A minibinder against a ChsH2 OB-fold protein

How does a small helical protein hold on to a surface where aromatic rings and prolines lie among charged side chains and exposed backbone? It has to cover the oily parts closely while compensating any polar group that it deprives of water. That was the problem posed by this target, a ChsH2 C-terminal OB-fold domain-containing protein from Coriobacteriales.

The target sequence was: MLLEDMEPIAKKFYDGVAEGKYLGRKCVECGAIEFPPHLGCNACGCADTEWVELSGRGTLESFTVPGIQNDKPYLKSVEPYGYGKVRLDEGPEYTFVIFCGKKRVVRGLQERLYKGHEEIRVHAMPIKRVTPLKPGSDETIEWYELCFQLDEAGEA

The starting binder, 64 residues long, was: DYRAADREYGRRLREAARLITEGAPDAEVERALDELNDEIEYFEPFVIFVFSLAARYARRKRRR

Predicted starting complex, target first:
């Protein structure tokens, strides 16, 4: 694993998210996909991986509603939301903010998943963030955080 | 200089990833992850990478 690659990897990942391109890394030996992208294969230990574009589509496997009201400005654009584990169609999983469209959907989603055993589809929904370079700084960075939304919530 | 700090945080992230891949002792891996977590609010874009490494480590630990 090359020491310089993690900075280039994070930058390439986020440049992709800003364009709606969801990049992972695929092991050249066993084909396992890392998402988010890291050097090295967790499945077989091979050091050699290559960039691969993922669809940005998946299935919701778990869902949790935040217990405390979140007043962060950037999360207003994704209200109503919860946190959910997404299994990407290509295999990897990670927990994301999930935009749900309507409050009644948020309140009912766990029941649909755990009692109803519904397959609930989601897709990538990047949101723009503007954050201080460091706490208290006047300088900011712009970046896109990868979030997801329920297919049923999205109108496009 | 934020660029120097960003590169140094990224270097520490790469080192933690290497330690996990190579099967370094738990204490060494856990210290590296703790150090990253201590400063994570200053490096928000790296959150997804740090949390995924922690999950990778946790899965390896369970398999033993």
């Amino acid at each position: 694993m090359l020491l310089e690659d993690m900075e280039p990897i994070a930058k390439k990942f986020y440049d992709g998210v800003a364009e709606g391109k969801y990049l992972g890394r695929k092991c050249v030996e066993c084909g396992a996909i890392e998402f988010p992208p890291h050097l090295g294969c967790n499945a077989c230990g091979c050091a050699d991986t290559e960039w691969v574009e993922l669809s940005g589509r998946g299935t919701l496997e778990s869902f949790t509603v935040p217990g405390i009201q979140n007043d962060k400005p950037y999360l207003k654009s994704v209200e109503p939301y919860g946190y959910g584990k997404v299994r990407l169609d290509e295999g990897p999983e990670y927990t994301f903010v999930i935009f749900c469209g309507k409050k009644r959907v948020v309140r009912g989603l766990q029941e649909r998943l755990y009692k109803g055993h519904e397959e609930i589809r989601v897709h990538a929904m990047p949101i723009k963030r503007v954050t201080p370079l460091k706490p208290g700084s006047d300088e900011t960075i712009e970046w896109y955080e990868l979030c997801f939304q329920l297919d049923e919530a999205g109108e496009a | 200089d934020y660029r120097a700090a960003d590169r140094e945080y990224g270097r520490r992230l790469r080192e933690a990833a290497r330690l996990i891949t190579e099967g370094a002792p738990d204490a060494e891996v856990e210290r590296a992850l703790d150090e990253l977590n201590d400063e994570i609010e200053y490096f928000e874009p790296f959150v997804i990478f740090v949390f995924s490494l922690a999950a990778r480590y946790a899965r390896r630990k369970r398999r033993r």

Every structure and binding outcome here was computed, and none was measured. A script chose the mutations, applying each set to the best design so far, which we will call the template.

At the start, the binder made most of its contacts through its third helix. Pro45, Phe46, Ile48 and Phe49 lay against a patch that included the target's Ala10, Phe13, Tyr14 and Pro36. Farther along, the binder's Phe51 met target Tyr94, and its Leu53 met target His38. On either side, binder Glu44 and Arg56 formed salt bridges with the target's Arg129 and Glu34, respectively.

The first design changed Ala55 to Gln, in the binder's third helix, and predicted binding was about the same. The alanine had no consistent partner, and the glutamine only grazed target Tyr94. A backbone hydrogen bond appeared between binder Phe49 and target His38 without evident benefit, so the starting design remained the template.

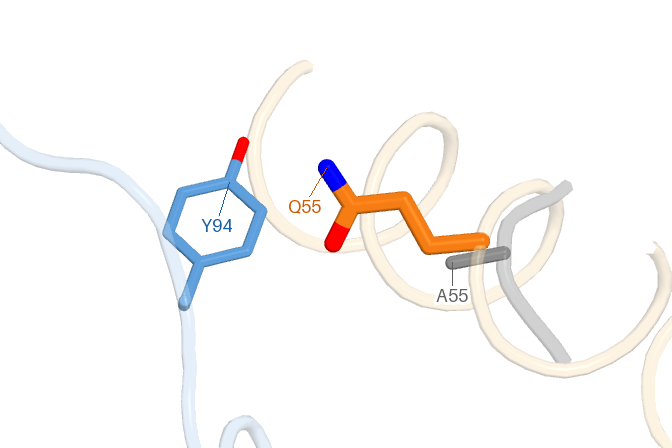
Ala55 to Gln beside target Tyr94, with the old side chain in gray, the new one in orange and target residues in blue. Dashes in these pictures mark polar contacts in a single prediction; some don't hold up in repeat predictions, and the text doesn't count them.

Next came Leu53 to Trp, on the same helix. Predicted affinity fell sharply. The leucine had rested against target His38, whereas the mutant could not be placed on the target with confidence. Perhaps the much larger indole did not fit there.

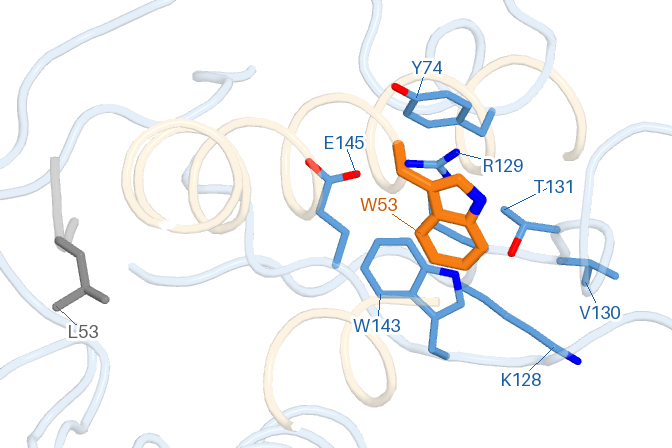
Leu53 to Trp, overlaid on the template's pose, with target residues including Tyr74, Arg129 and Trp143.

Tyr2 to Phe, Leu13 to Gly and Arg18 to Ile, all in the binder's first helix, were strongly disfavored by the calculation. Only Tyr2 had a steady target contact, with Leu133, and the new design had no reliable bound position. Glycine at 13 may have destabilized the binder's own fold, although the mutations could not be judged separately.

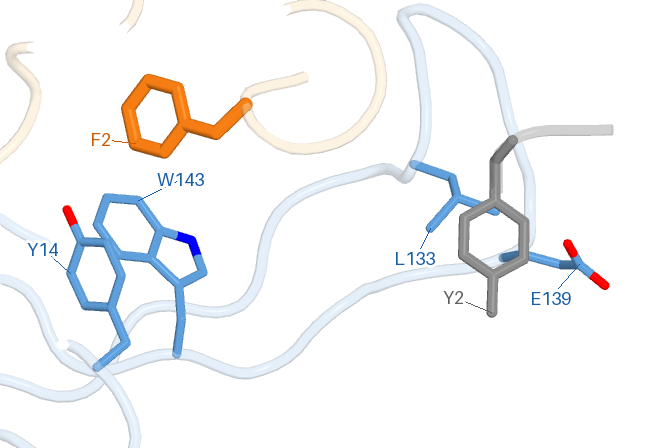
Tyr2 to Phe, overlaid on the template's pose, with target Tyr14, Leu133, Glu139 and Trp143.

Another design combined Asp6 to Phe in the first helix with Ser52 to Gly and Ala55 to Gln in the third. It outperformed the template in silico. Asp6 had only brushed the like-charged target Glu7, while the phenylalanine found hydrophobic partners in target Leu133 and Ile141. Gly52 gave up the serine's hydrogen bond to target His38 and most of its packing against Pro36 and Tyr94. However, binder Gln55 now hydrogen bonded to the backbone of target Glu93, and binder Ile48 gained contact with target Phe35 and a backbone hydrogen bond to Tyr94.

Since Gln55 had made little difference alone, the gain seemed to need at least one of its companions. Possibly the glycine let the helix settle closer. All three mutations were carried forward in the new template.

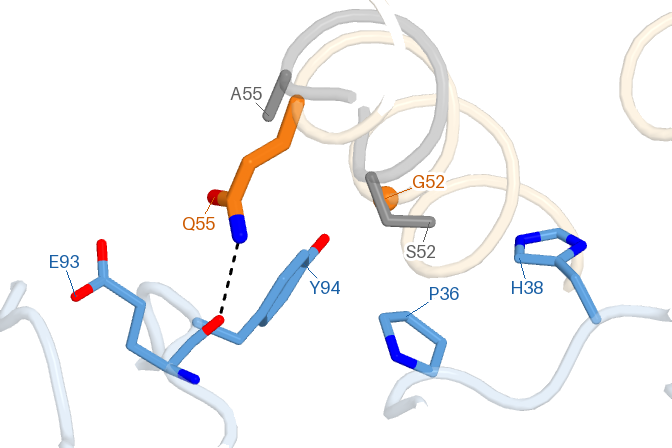
Ser52 to Gly and Ala55 to Gln, with target Pro36, His38, Glu93 and Tyr94.

With Phe51 to Asp, in the third helix, predicted binding was weaker. The aspartate still touched target Tyr94, as the ring had, and even hydrogen bonded to it. But the recently gained hydrogen bonds from binder Ile48 and Gln55 disappeared, suggesting that an aromatic partner for Tyr94 helped seat this stretch of helix.

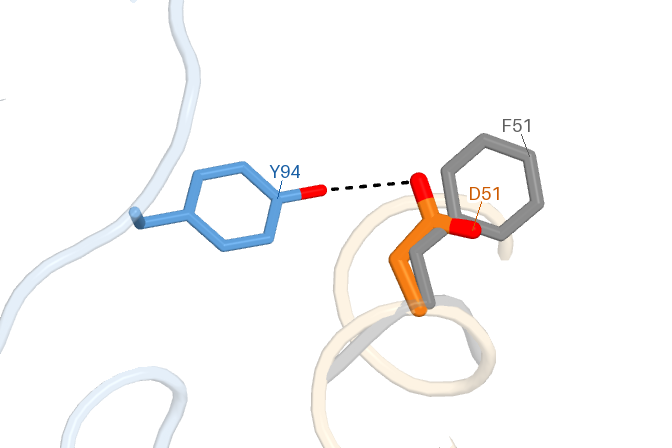
Phe51 to Asp beside target Tyr94.

At the beginning of the third helix, Glu44 to Asn, Pro45 to Glu and Ile48 to Tyr came together, and the design underperformed in silico by a wide margin. In the template, Glu44 paired with target Arg129, Pro45 lay against target Tyr14, Ile141 and Trp143, and Ile48 nestled among target Phe13, Phe35, Pro36 and Tyr94. No trustworthy complex emerged for the mutant. Added charge and bulk plausibly suited these nonpolar surfaces poorly, but no single mutation could be blamed.

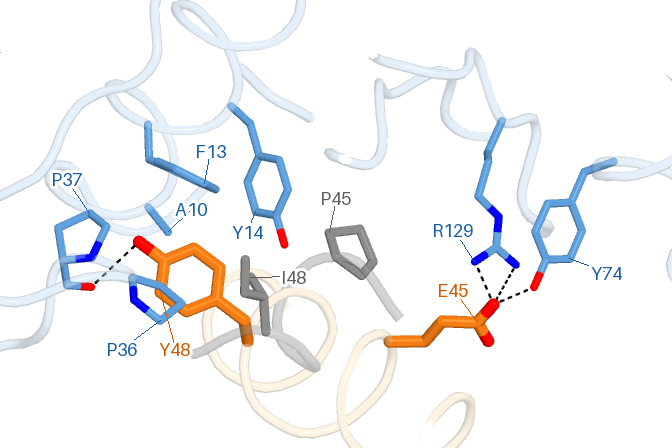
Ile48 to Tyr and Pro45 to Glu, with target residues including Phe13, Tyr14 and Pro36.

Phe46 to Tyr, Ile48 to Ser and Arg59 to Lys, again in the third helix, lowered predicted affinity. The tyrosine added a hydrogen bond to the backbone of target Glu7. The serine kept hold of target Tyr94 but lost Phe13, Phe35 and Pro36, while the lysine traded a salt bridge with target Glu93 for contact with Asn42. The lost hydrophobic packing was a likely cost, though the salt bridge may also have mattered.

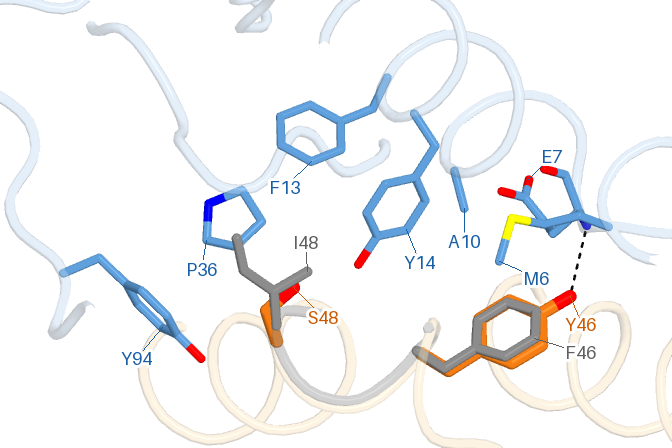
Ile48 to Ser and Phe46 to Tyr, with target residues including Glu7, Phe13, Pro36 and Tyr94.

Back in the first helix, Arg7 to Val left predicted binding essentially unchanged. The valine still touched target Asp5 but could not reproduce the arginine's salt bridge, and binder Phe6 picked up target Met6. Ion pairs exposed to water often contribute little, which may have been the case here. The template kept its arginine.

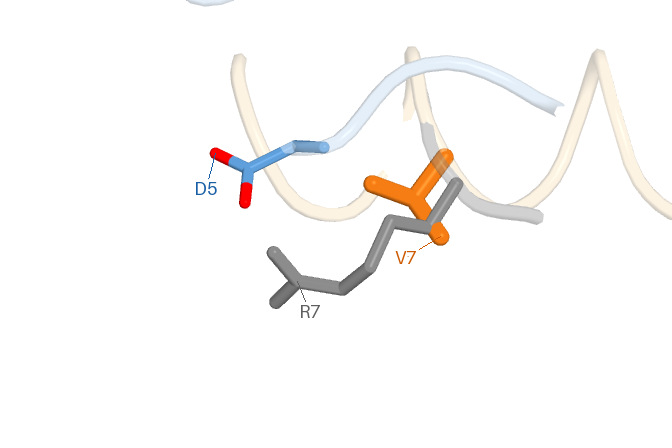
Arg7 to Val beside target Asp5.

When Glu44 to Gln, Phe46 to Trp and Gln55 to Asn were combined, the calculation had no clear preference, and the template stood. Gln44 lost the salt bridge to target Arg129 but stayed against Trp143. The tryptophan covered target Met6 and Ala10, as the phenylalanine had, and the shorter Asn55 no longer reached the backbone of target Glu93. Meanwhile, binder Phe6 moved from target Leu133 to Leu2 and Asp5. Either the lost polar contacts were worth little, or other changes offset them.

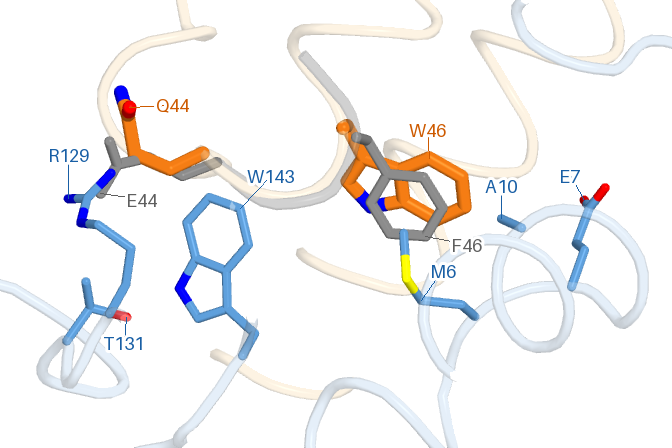
Phe46 to Trp and Glu44 to Gln, with target residues including Met6, Ala10, Arg129 and Trp143.

The single mutation Ile48 to Glu made predicted binding far weaker. The isoleucine had sat among the rings of target Phe13, Phe35, Pro36 and Tyr94, and with glutamate no convincing bound arrangement was found. Burying a carboxylate without a countercharge is expensive, which offered a likely explanation.

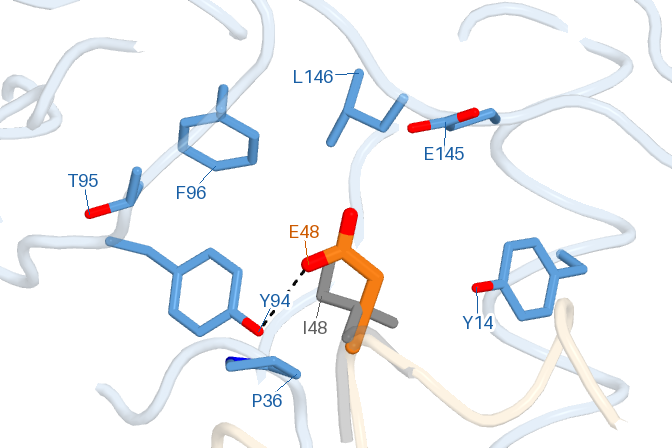
Ile48 to Glu, with target residues including Tyr14, Pro36, Tyr94 and Phe96.

One position along, with Phe49 to Met, predicted affinity fell steeply. The phenylalanine had spanned target Ala10, Phe13, Tyr14, Pro36, Pro37 and His38. Methionine lost Phe13, Tyr14 and Pro36, and binder Pro45 also lost its packing against Tyr14. Being hydrophobic was apparently insufficient, since a flexible chain could not cover what a broad, flat ring had covered.

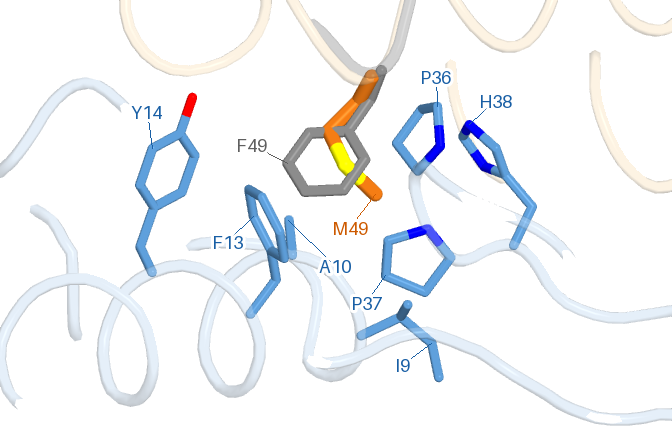
Phe49 to Met, with target residues including Ala10, Phe13, Tyr14, Pro36 and His38.

Gly10 to Thr, in the first helix, was disfavored by the calculation. The glycine had scarcely reached target Glu7, whereas the threonine pressed against it. Binder Arg60 gained a hydrogen bond to target Asn42, but binder Phe46 lost target Ala10. The added side chain may have nudged the binder away from the hydrophobic patch.

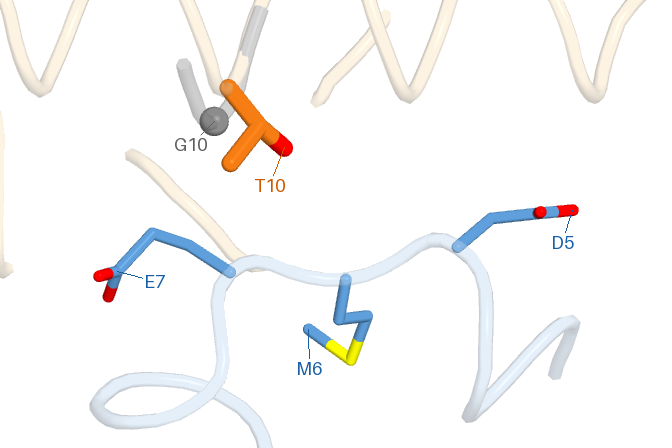
Gly10 to Thr, with target Asp5, Met6 and Glu7.

Changing Arg56 to Gln, late in the third helix, gave a design that performed much like the template in silico. The arginine had made a salt bridge with target Glu34 and hydrogen bonds to the backbone of Leu39 and Gly40. The glutamine instead hydrogen bonded with target Glu34, His38 and Asn42, while binder Phe49 lost its contacts with His38. One polar network seemed to substitute for another, and the mutation was not kept.

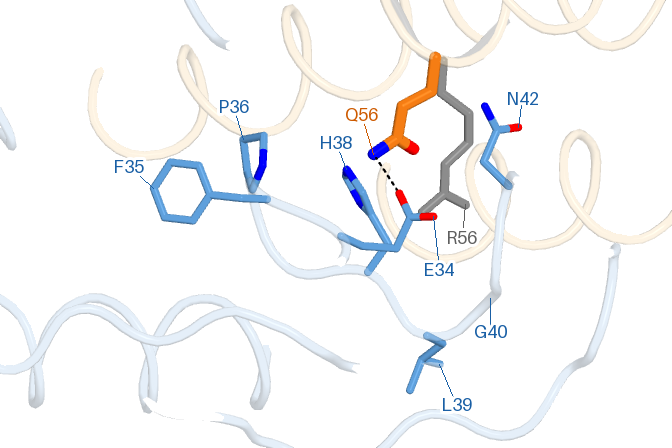
Arg56 to Gln, with target residues including Glu34, His38, Leu39, Gly40 and Asn42.

Then Phe49 to Ile and Phe51 to Leu accompanied Arg56 to Gln, and predicted binding was much weaker. Ile49 reached only target Ala10 and Pro37, Leu51 hardly met target Tyr94, and binder Ile48 lost its backbone hydrogen bond to that tyrosine. Gln56 remained against target His38 and Asn42. Because the glutamine had been tolerated alone, the loss of one or both aromatic rings was the probable cause.

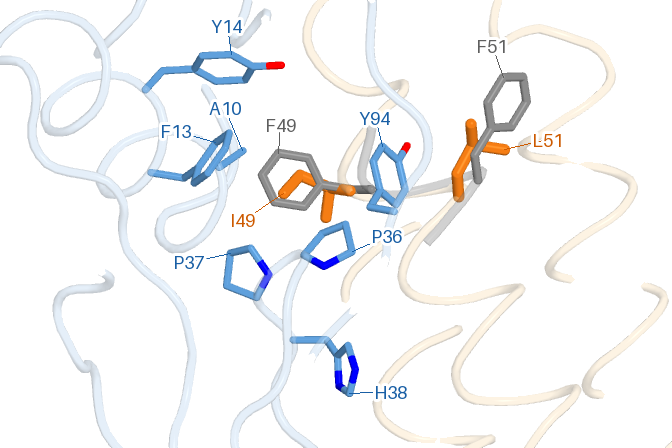
Phe49 to Ile and Phe51 to Leu, with target residues including Ala10, Phe13, Pro37 and Tyr94.

With Phe46 to Tyr, Ile48 to Pro and Arg56 to Gln, predicted affinity held roughly level, leaving the template in place. The tyrosine again bonded to the backbone of target Glu7. The proline retained target Tyr94 but lost Phe13, Phe35 and Pro36, and Gln56 kept only its packing against target Asn42. Binder Gln55 also let go of target Glu93. Gains and losses may have cancelled, although the contacts did not explain why so much could be given up so cheaply.

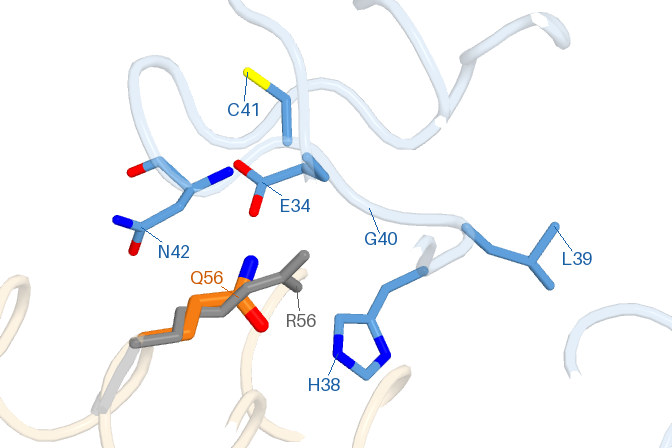
Arg56 to Gln, with target Glu34, His38, Leu39, Gly40, Cys41 and Asn42.

Phe46 to Tyr was then made alone, and predicted affinity rose. The ring kept its place against target Met6 and Ala10, while the residue gained packing against Glu7 and a hydrogen bond to its backbone. The added hydroxyl presumably satisfied a polar group at the edge of the patch without sacrificing hydrophobic contact. This suggested that companion mutations had masked its benefit in the earlier combinations. The design became the template.

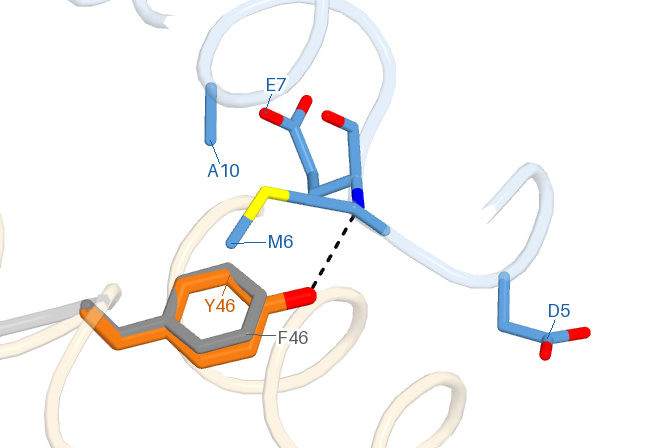
Phe46 to Tyr, with target Asp5, Met6, Glu7 and Ala10.

Thr21 to Arg in the first helix, together with Leu53 to Ala and Arg56 to Gln in the third, underperformed that template in silico. Arg21 kept the threonine's contact with target Gly40 and added Ala47. Gln56 exchanged hydrogen bonds with target Leu39, Gly40 and Asn42 for one with Glu34. The alanine barely reached target His38, where the leucine had packed, and binder Phe49 lost its backbone hydrogen bond to that histidine. Poorer packing around His38 was a plausible cause, though the alanine was never tested alone.

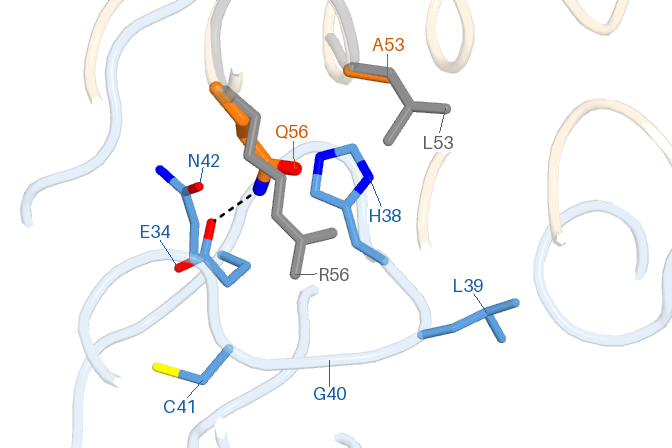
Arg56 to Gln and Leu53 to Ala, with target residues including Glu34, His38, Gly40 and Asn42.

The best design overall therefore carried Asp6 to Phe, Phe46 to Tyr, Ser52 to Gly and Ala55 to Gln. Its predicted binding was far stronger than that of the starting binder, and its interface was modelled with confidence.

Its sequence was: DYRAAFREYGRRLREAARLITEGAPDAEVERALDELNDEIEYFEPYVIFVFGLAQRYARRKRRR

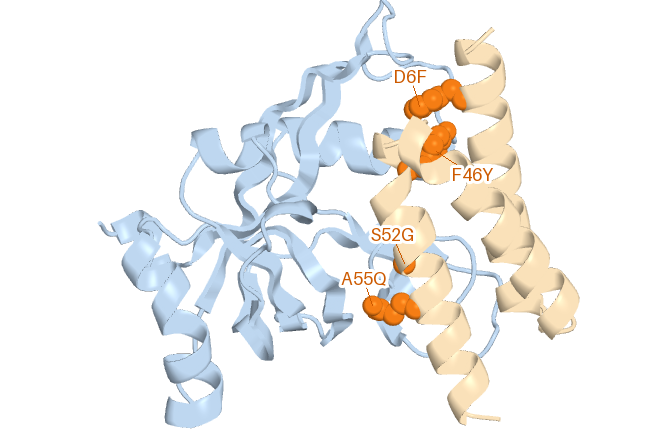
The whole final complex, with the target in pale blue, the binder in pale orange and side chains that differ from the start as orange spheres.

So what did this target want from a binder? The predictions favored a closely fitted hydrophobic center on the third helix. That meant phenylalanine at binder position 49, reaching target Phe13, Tyr14 and Pro36, and a compact nonpolar residue such as isoleucine at 48. Around them, the favored designs kept Pro45 against target Tyr14 and Trp143, an aromatic ring at 51 against target Tyr94, and a medium-sized leucine at 53 against target His38. At 46, the calculation preferred tyrosine, which could both pack and hydrogen bond to the target's backbone. Phe6, Gly52 and Gln55 were favored as a group, while the charged residues at binder positions 7, 44 and 56 appeared replaceable.

The predictions disfavored a negative charge at binder position 48 or 51, loss of the ring at 49, tryptophan at 53, and threonine in place of Gly10. In these models, a new hydrogen bond served best when the hydrophobic center stayed intact.